Side-chain replacements in a minibinder for a PD-(D/E)XK endonuclease-like protein

The target is a PD-(D/E)XK endonuclease-like domain-containing protein from Archaeoglobales.

Target sequence: MIEVDVGRNIRNELRKLLKTYRPSQLDEQLTTACPFYEPENRELTSAYRLIHDMAKSKILVKLQMKLDEISVVSELPLEFGRVDGAAGNEIVLTSKDSDIFLFIEIKTGNVKLVQPAIYTILRGTKTLVAELRTGDILTINVSLAEKIVEELLEHMKAQEILRESGKKIPGSECRYCGADCEFRESVKWKWSVDPLKSLPDILGNVDTVVDKIAAEISREIQNRSKRVCEAEA

Starting binder sequence: MEEFDFEKIEKEMDEIVEKKRERFKDENVLLYLLRHKLFFKFKIYESLLPPDSEDRKKLRKILERKAKEYGLENI

In silico complex, binder last:
């Protein structure tokens, strides 16, 4: 009873935030200290976008070729955004959650977990987050997604308290801030990750990521078949 | 003019790490959240100190040492 009420409260608070913020913007809020930060579109260079889209397309095409008995789709629309990819049985835009095995999120820069956690918690569908610079995969199930969203909610509450002080806290994130602010011109900024410098690692890890994602999809198929066999026995 | 209590700050960082390790068992999730939580605390404390002050330089060194101790990448 109490755990069910906590989960429902987290979803209610998250939906309130989603009236104001897109999931990607909530990722930005978690990375900022300034309570007056106004998230804005951060896709600033075509090279960054091209690298991400190229890597995503290579991975999803290779996955579909490797697992021809399932559907692998790109850019699946969701209520509050779209996910890089999804795998399942005949996936259609209006299909039930039961037709989708998992979501796939491709990261070519810094790993961000709030956006995939939001998709996971609202759809009840786990997400594989693939970091191409390392070739690592992270699985976000519903339970982990709830904990990540709780961390976001705690952060937003702390920012609200700081906002009452009126104090701005400048940092490298100011280059992305939409606010008309005196600190924008005075803050020096560095990329923490440069996709162009990471391109060899990103390309070199594509096959590793494909193999890891395919293994997770195969495990999900086996688990679903096992549950069906046990229920019929 | 009370001096900044660096020992208390370092203890607080250790307590944040301990609490998050109890909650998050996956090391990648843990490190992702610690990076942002410790960065948040660092920026708050940094904002309380004058720019270019010796205390601000000391705080930055403490953060860098603690980040390495916790296995975090760039902060």

All structures and outcomes here are computational predictions about the interface, not measurements.

1. F24->D ranked worse than the starting binder, which remained the running best. F24, in the loop between the binder's first two helices, had rested against the target's L144, K147 and E151. The mutant could not be placed reliably. Aspartate probably offered too little nonpolar surface and brought a negative charge near E151.

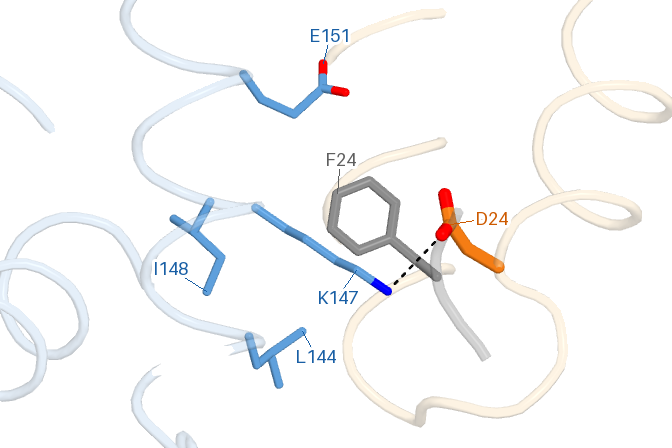
F24->D beside target L144, K147 and E151, with the old side chain gray, the new one orange and target residues blue. Each close-up shows one of several predicted models, with close polar atoms joined by dashes; some don't hold up in repeat predictions, and the text doesn't count them.

2. R23->F + F40->M ranked far worse and was dropped. R23, in helix 1, had formed a salt bridge with target E150, while F40, in helix 2, had lain against target A33, H155, A158, Q159 and L162. Losing either the charge or the ring could have mattered, but the mutant's pose was too uncertain to tell.

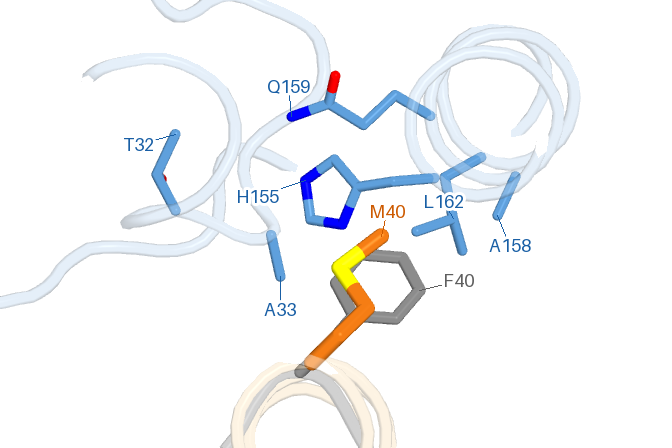
F40->M among target A33, H155, A158 and L162.

3. F39->N made the modelled interaction much stronger and became the running best. In helix 2, F39 had only grazed the target's T31 and E173, and asparagine just brushed T31. Binder H36 gained a hydrogen bond to the backbone of target L30, while binder K20 lost some contacts. These small changes did not explain so large a gain.

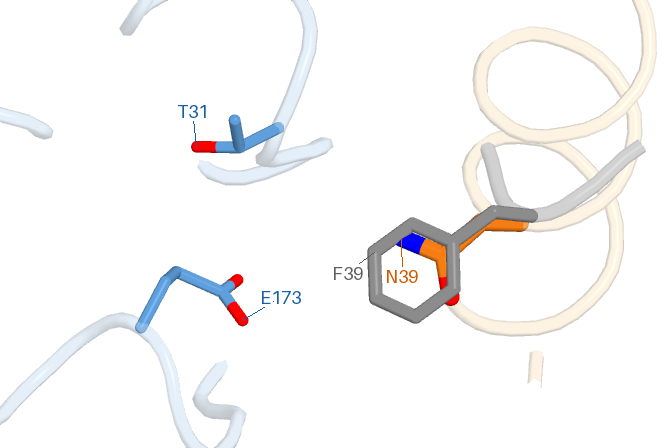
F39->N near target T31 and E173.

4. With F24->Y + N28->K + I44->V, the design ranked better, and all three replacements were carried forward. Y24 preserved the ring's packing and added hydrogen bonds to target E151 and the K147 backbone. In helix 2, N28 had hardly reached target D136, whereas the longer, positive K28 formed salt bridges with both D136 and E131. V44 touched target L162, as isoleucine had. The new polar contacts plausibly helped, though no replacement was tested alone.

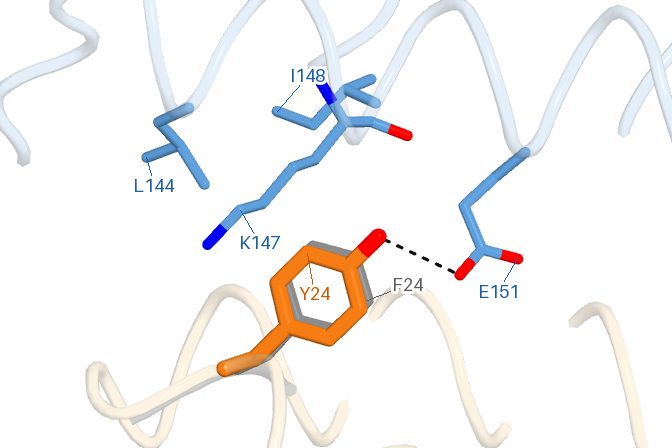
F24->Y beside target L144, K147 and E151.

5. The modelled interaction became much weaker with D26->F + H36->Y + S47->I, and the running best stood. Loop residue D26 had skimmed target L138, but phenylalanine found no lasting partner. Y36 met target L30 and T31 as histidine had. I47 lay against target K167 and I169 without serine's backbone hydrogen bond to K167. That loss and an unpartnered nonpolar ring may have contributed.

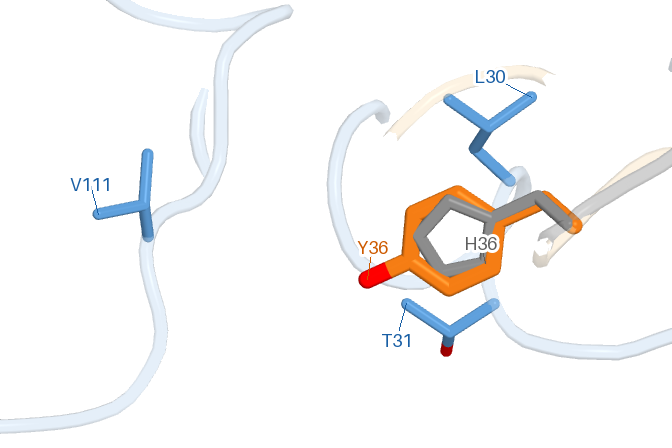
H36->Y near target L30 and T31.

6. R23->K + Y32->R + L48->W ranked worse and was set aside. In helix 2, Y32 had packed against target L30, K112 and L113, hydrogen bonding to D27 and the L113 backbone. Arginine lost both bonds and touched only V111 and L113. K23 retained the salt bridge to target E150 and added one to E151, while W48, like leucine, scarcely reached target K167. The lost tyrosine seemed the likeliest cause.

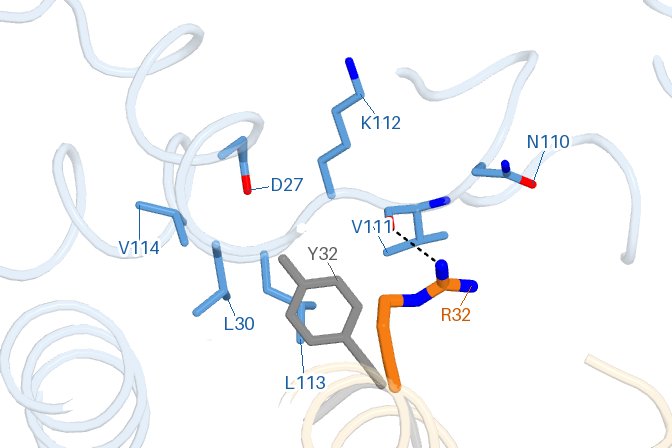
Y32->R among target D27, L30, V111, K112 and L113.

7. K28->Y + V29->L + Y32->L weakened the modelled interaction and was not kept. Y28 traded salt bridges with target E131 and D136 for packing against V111. L29 covered the same target leucines as valine, L113, L138 and L144. L32 touched target V111 and L113 but had no hydroxyl for hydrogen bonding. Nonpolar contact apparently did not make up for the missing polar pairings.

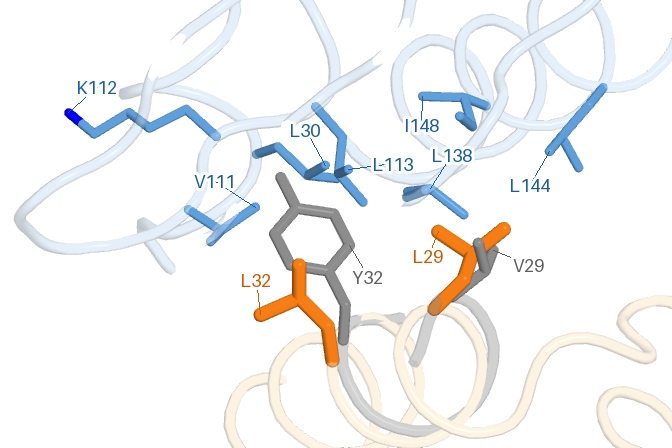
Y32->L and V29->L near target L30, V111, L113, L138 and L144.

8. A worse ranking followed K37->W + K43->H, both in helix 2, leaving the running best unchanged. K43 had touched target A33 and formed a salt bridge with E173. The shorter, largely neutral histidine made only glancing contacts, which may account for the decline. K37 had been at the edge of target E154, and tryptophan made no consistent contact.

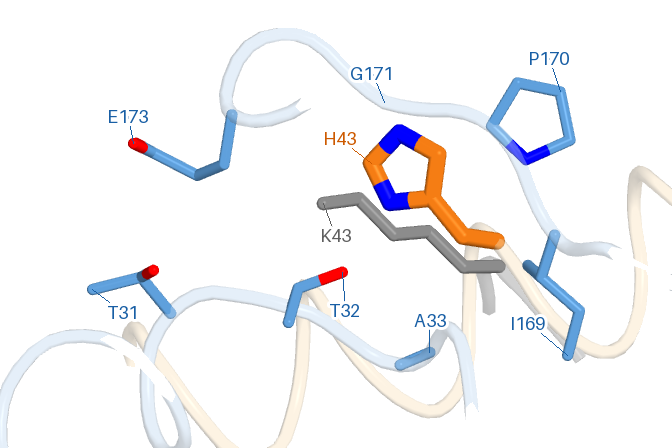
K43->H near target A33, I169, P170 and E173.

9. H36->D + K37->V + F40->H ranked about the same and was not adopted. D36 still met target L30 and T31 and added a salt bridge to K112, while V37 made little contact. H40 stayed on target H155 but exchanged A33, A158 and L162 for T31 and T32, hydrogen bonding to the T32 backbone. The binder shifted, and its Y32 lost target D27, L30 and K112. Gains and losses may have cancelled.

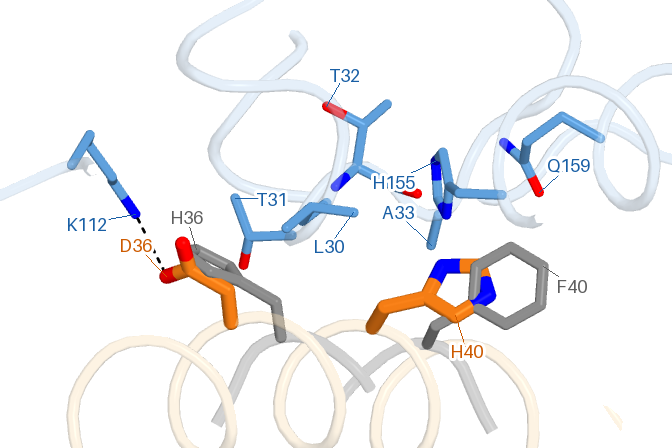
F40->H and H36->D near target L30, T31, T32, K112 and H155.

10. R23->F + H36->F + K43->Y gave a weaker modelled interaction and was discarded. F23 still leaned on target K147 but could not pair with E150, and F36 touched the same residues as histidine. Y43 gave up the salt bridge to target E173 for packing on G171 and hydrogen bonds to S172. Removing two positive charges that faced glutamates was a plausible cost.

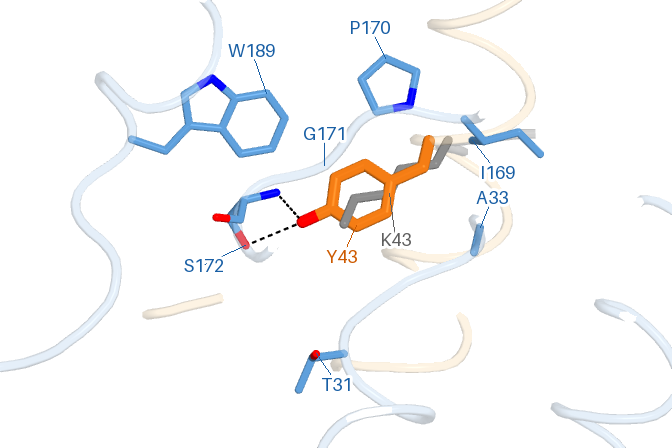
K43->Y near target A33, G171 and S172.

11. F40->L + L48->Y ranked worse, so neither was retained. Leucine held on to target A33 and H155 but no longer reached A158 or L162, suggesting that it filled this patch less well than the larger ring. Y48, further along helix 2, lay more closely against target K167 than leucine had, without rescuing the mutant.

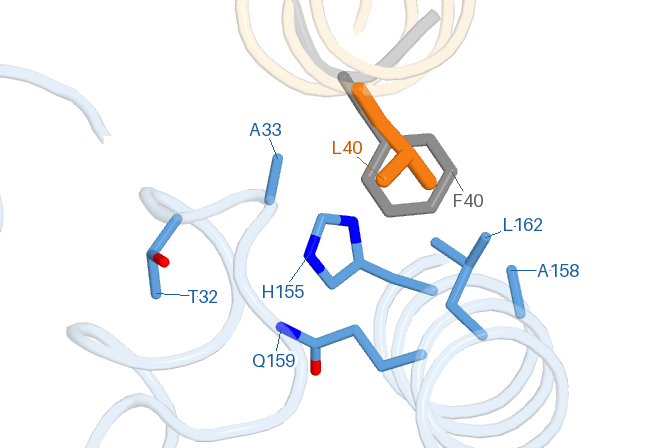
F40->L among target A33, H155, A158 and L162.

12. For L33->R + F40->L, the modelled interaction was far weaker, and the running best stayed. R33, in helix 2, turned leucine's packing against target E151 into a salt bridge. However, the binder shifted, L40 left target H155, A158 and L162 for T31, T32 and A33, and binder Y32 lost target D27, L30 and K112. One new charge pair apparently could not offset that disruption.

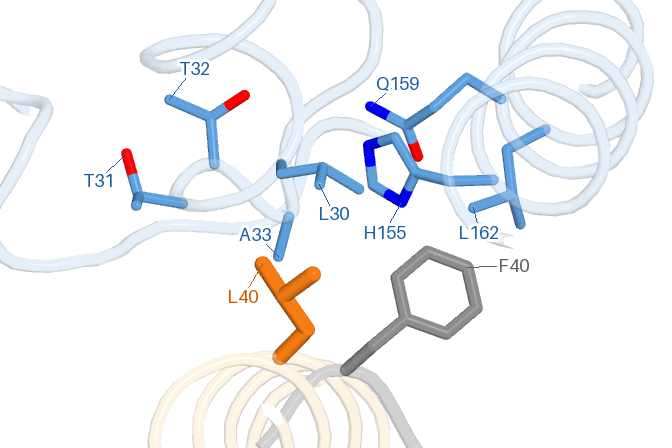
F40->L near target T31, T32, A33, H155 and L162.

13. R23->P + L33->Y + V44->T ranked far worse and was rejected. Proline removed the salt bridge to target E150 and may have distorted the binder's helix 1. Y33 still met target E151 and added packing and a hydrogen bond at I148. The more polar T44 only brushed target L162, where valine had packed. The individual costs could not be separated.

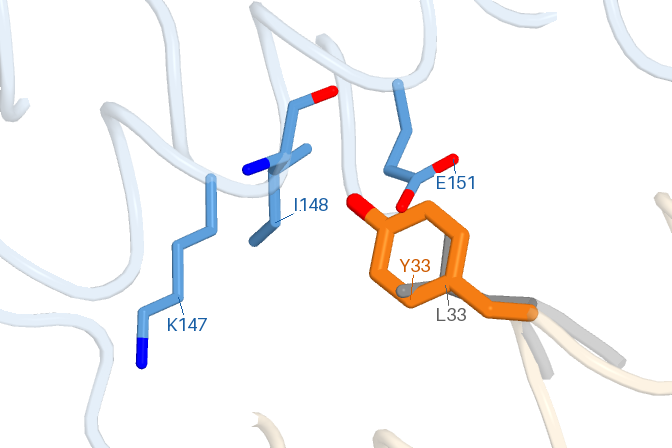
L33->Y beside target I148 and E151.

14. K20->R + N39->Y strengthened the modelled interaction and became the running best. In helix 1, K20 had paired with target E151 alone, while arginine's broad charged group bridged both E151 and E154. N39 had hardly touched the target, but tyrosine packed against its E173 and hydrogen bonded to it. Binder K19 and K37 also gained contacts with target E154 and E151, respectively. Both replacements suited their acidic neighbours, and either could have driven the gain.

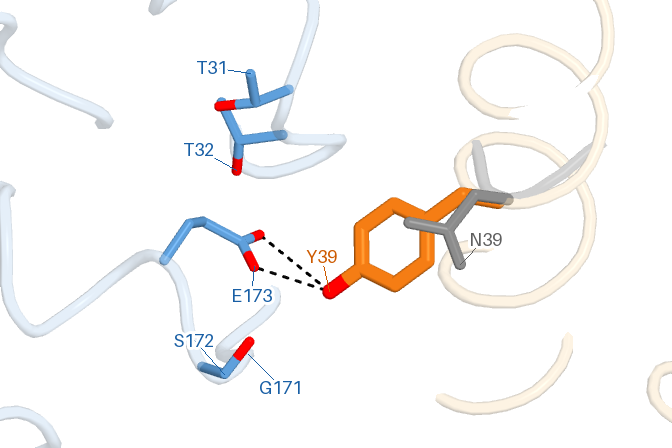
N39->Y near target T31 and E173.

15. Y24->F left the ranking about level, and tyrosine stayed. Phenylalanine lost the hydrogen bonds to target E151 and the K147 backbone but still lay against L144, K147 and E151. In this background, the ring appeared to matter more than its hydroxyl.

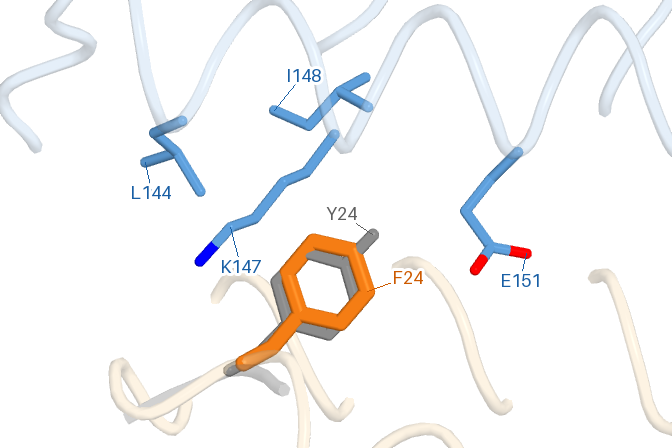
Y24->F beside target L144, K147 and E151.

16. V44->Y left the modelled interaction essentially unchanged, and valine was retained. Both side chains met target L162. Binder Y39 and K43 gained some packing, while binder H36 lost its hydrogen bond to the target's L30 backbone. The position seemed to tolerate extra bulk without benefiting from it.

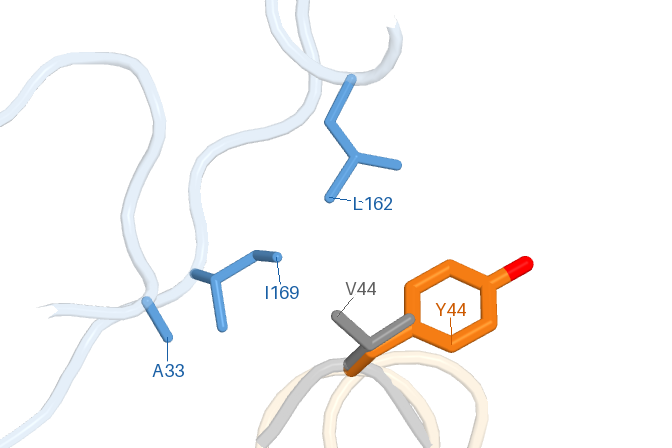
V44->Y near target A33, L162 and I169.

The best design overall was mutant 14, which ranked far better than the start and had a confidently predicted interface. It carried K20->R + F24->Y + N28->K + F39->Y + I44->V.

Final binder sequence: MEEFDFEKIEKEMDEIVEKRRERYKDEKVLLYLLRHKLYFKFKVYESLLPPDSEDRKKLRKILERKAKEYGLENI

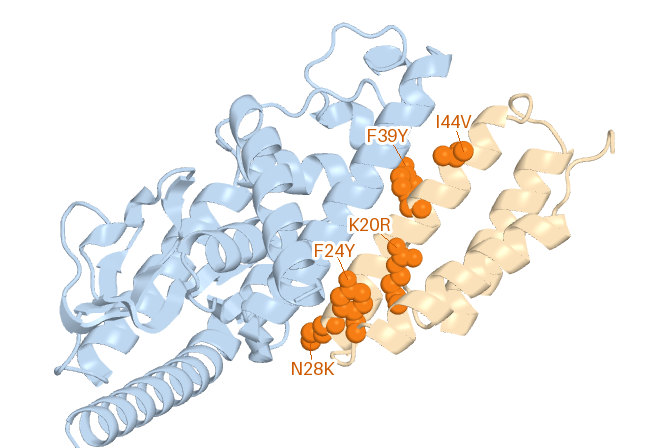
The final complex, with the target pale blue, the binder pale orange and side chains differing from the start as orange spheres.

For this target, the predictions favor a core of nonpolar and aromatic side chains. Binder position 24 suits either phenylalanine or tyrosine against target L144, K147 and E151. Binder V29 covers the target's leucine patch, L33 rests against target E151, and position 44 accepts valine or tyrosine at target L162. Binder Y32 combines packing with hydrogen bonds to target D27 and L113, while F40 spans target A33, H155, A158 and L162. One shifted mutant ranked level with histidine at 40 and fewer Y32 contacts, so this arrangement may not be the only option.

Around that core, the predictions favor positive side chains facing the target's acids: binder R20, R23 and K37 toward E150, E151 and E154, and binder K28 toward E131 and D136. They also favor keeping binder K43 near target I169 and P170, with Y39 hydrogen bonding to target E173.

The predictions argue against aspartate at binder position 24. More tentatively, because these replacements came in groups, they disfavor leucine at 40, arginine or leucine at 32, uncharged side chains at 23, 28 and 43, and large rings at 26, 37 or 48, where they found little to touch.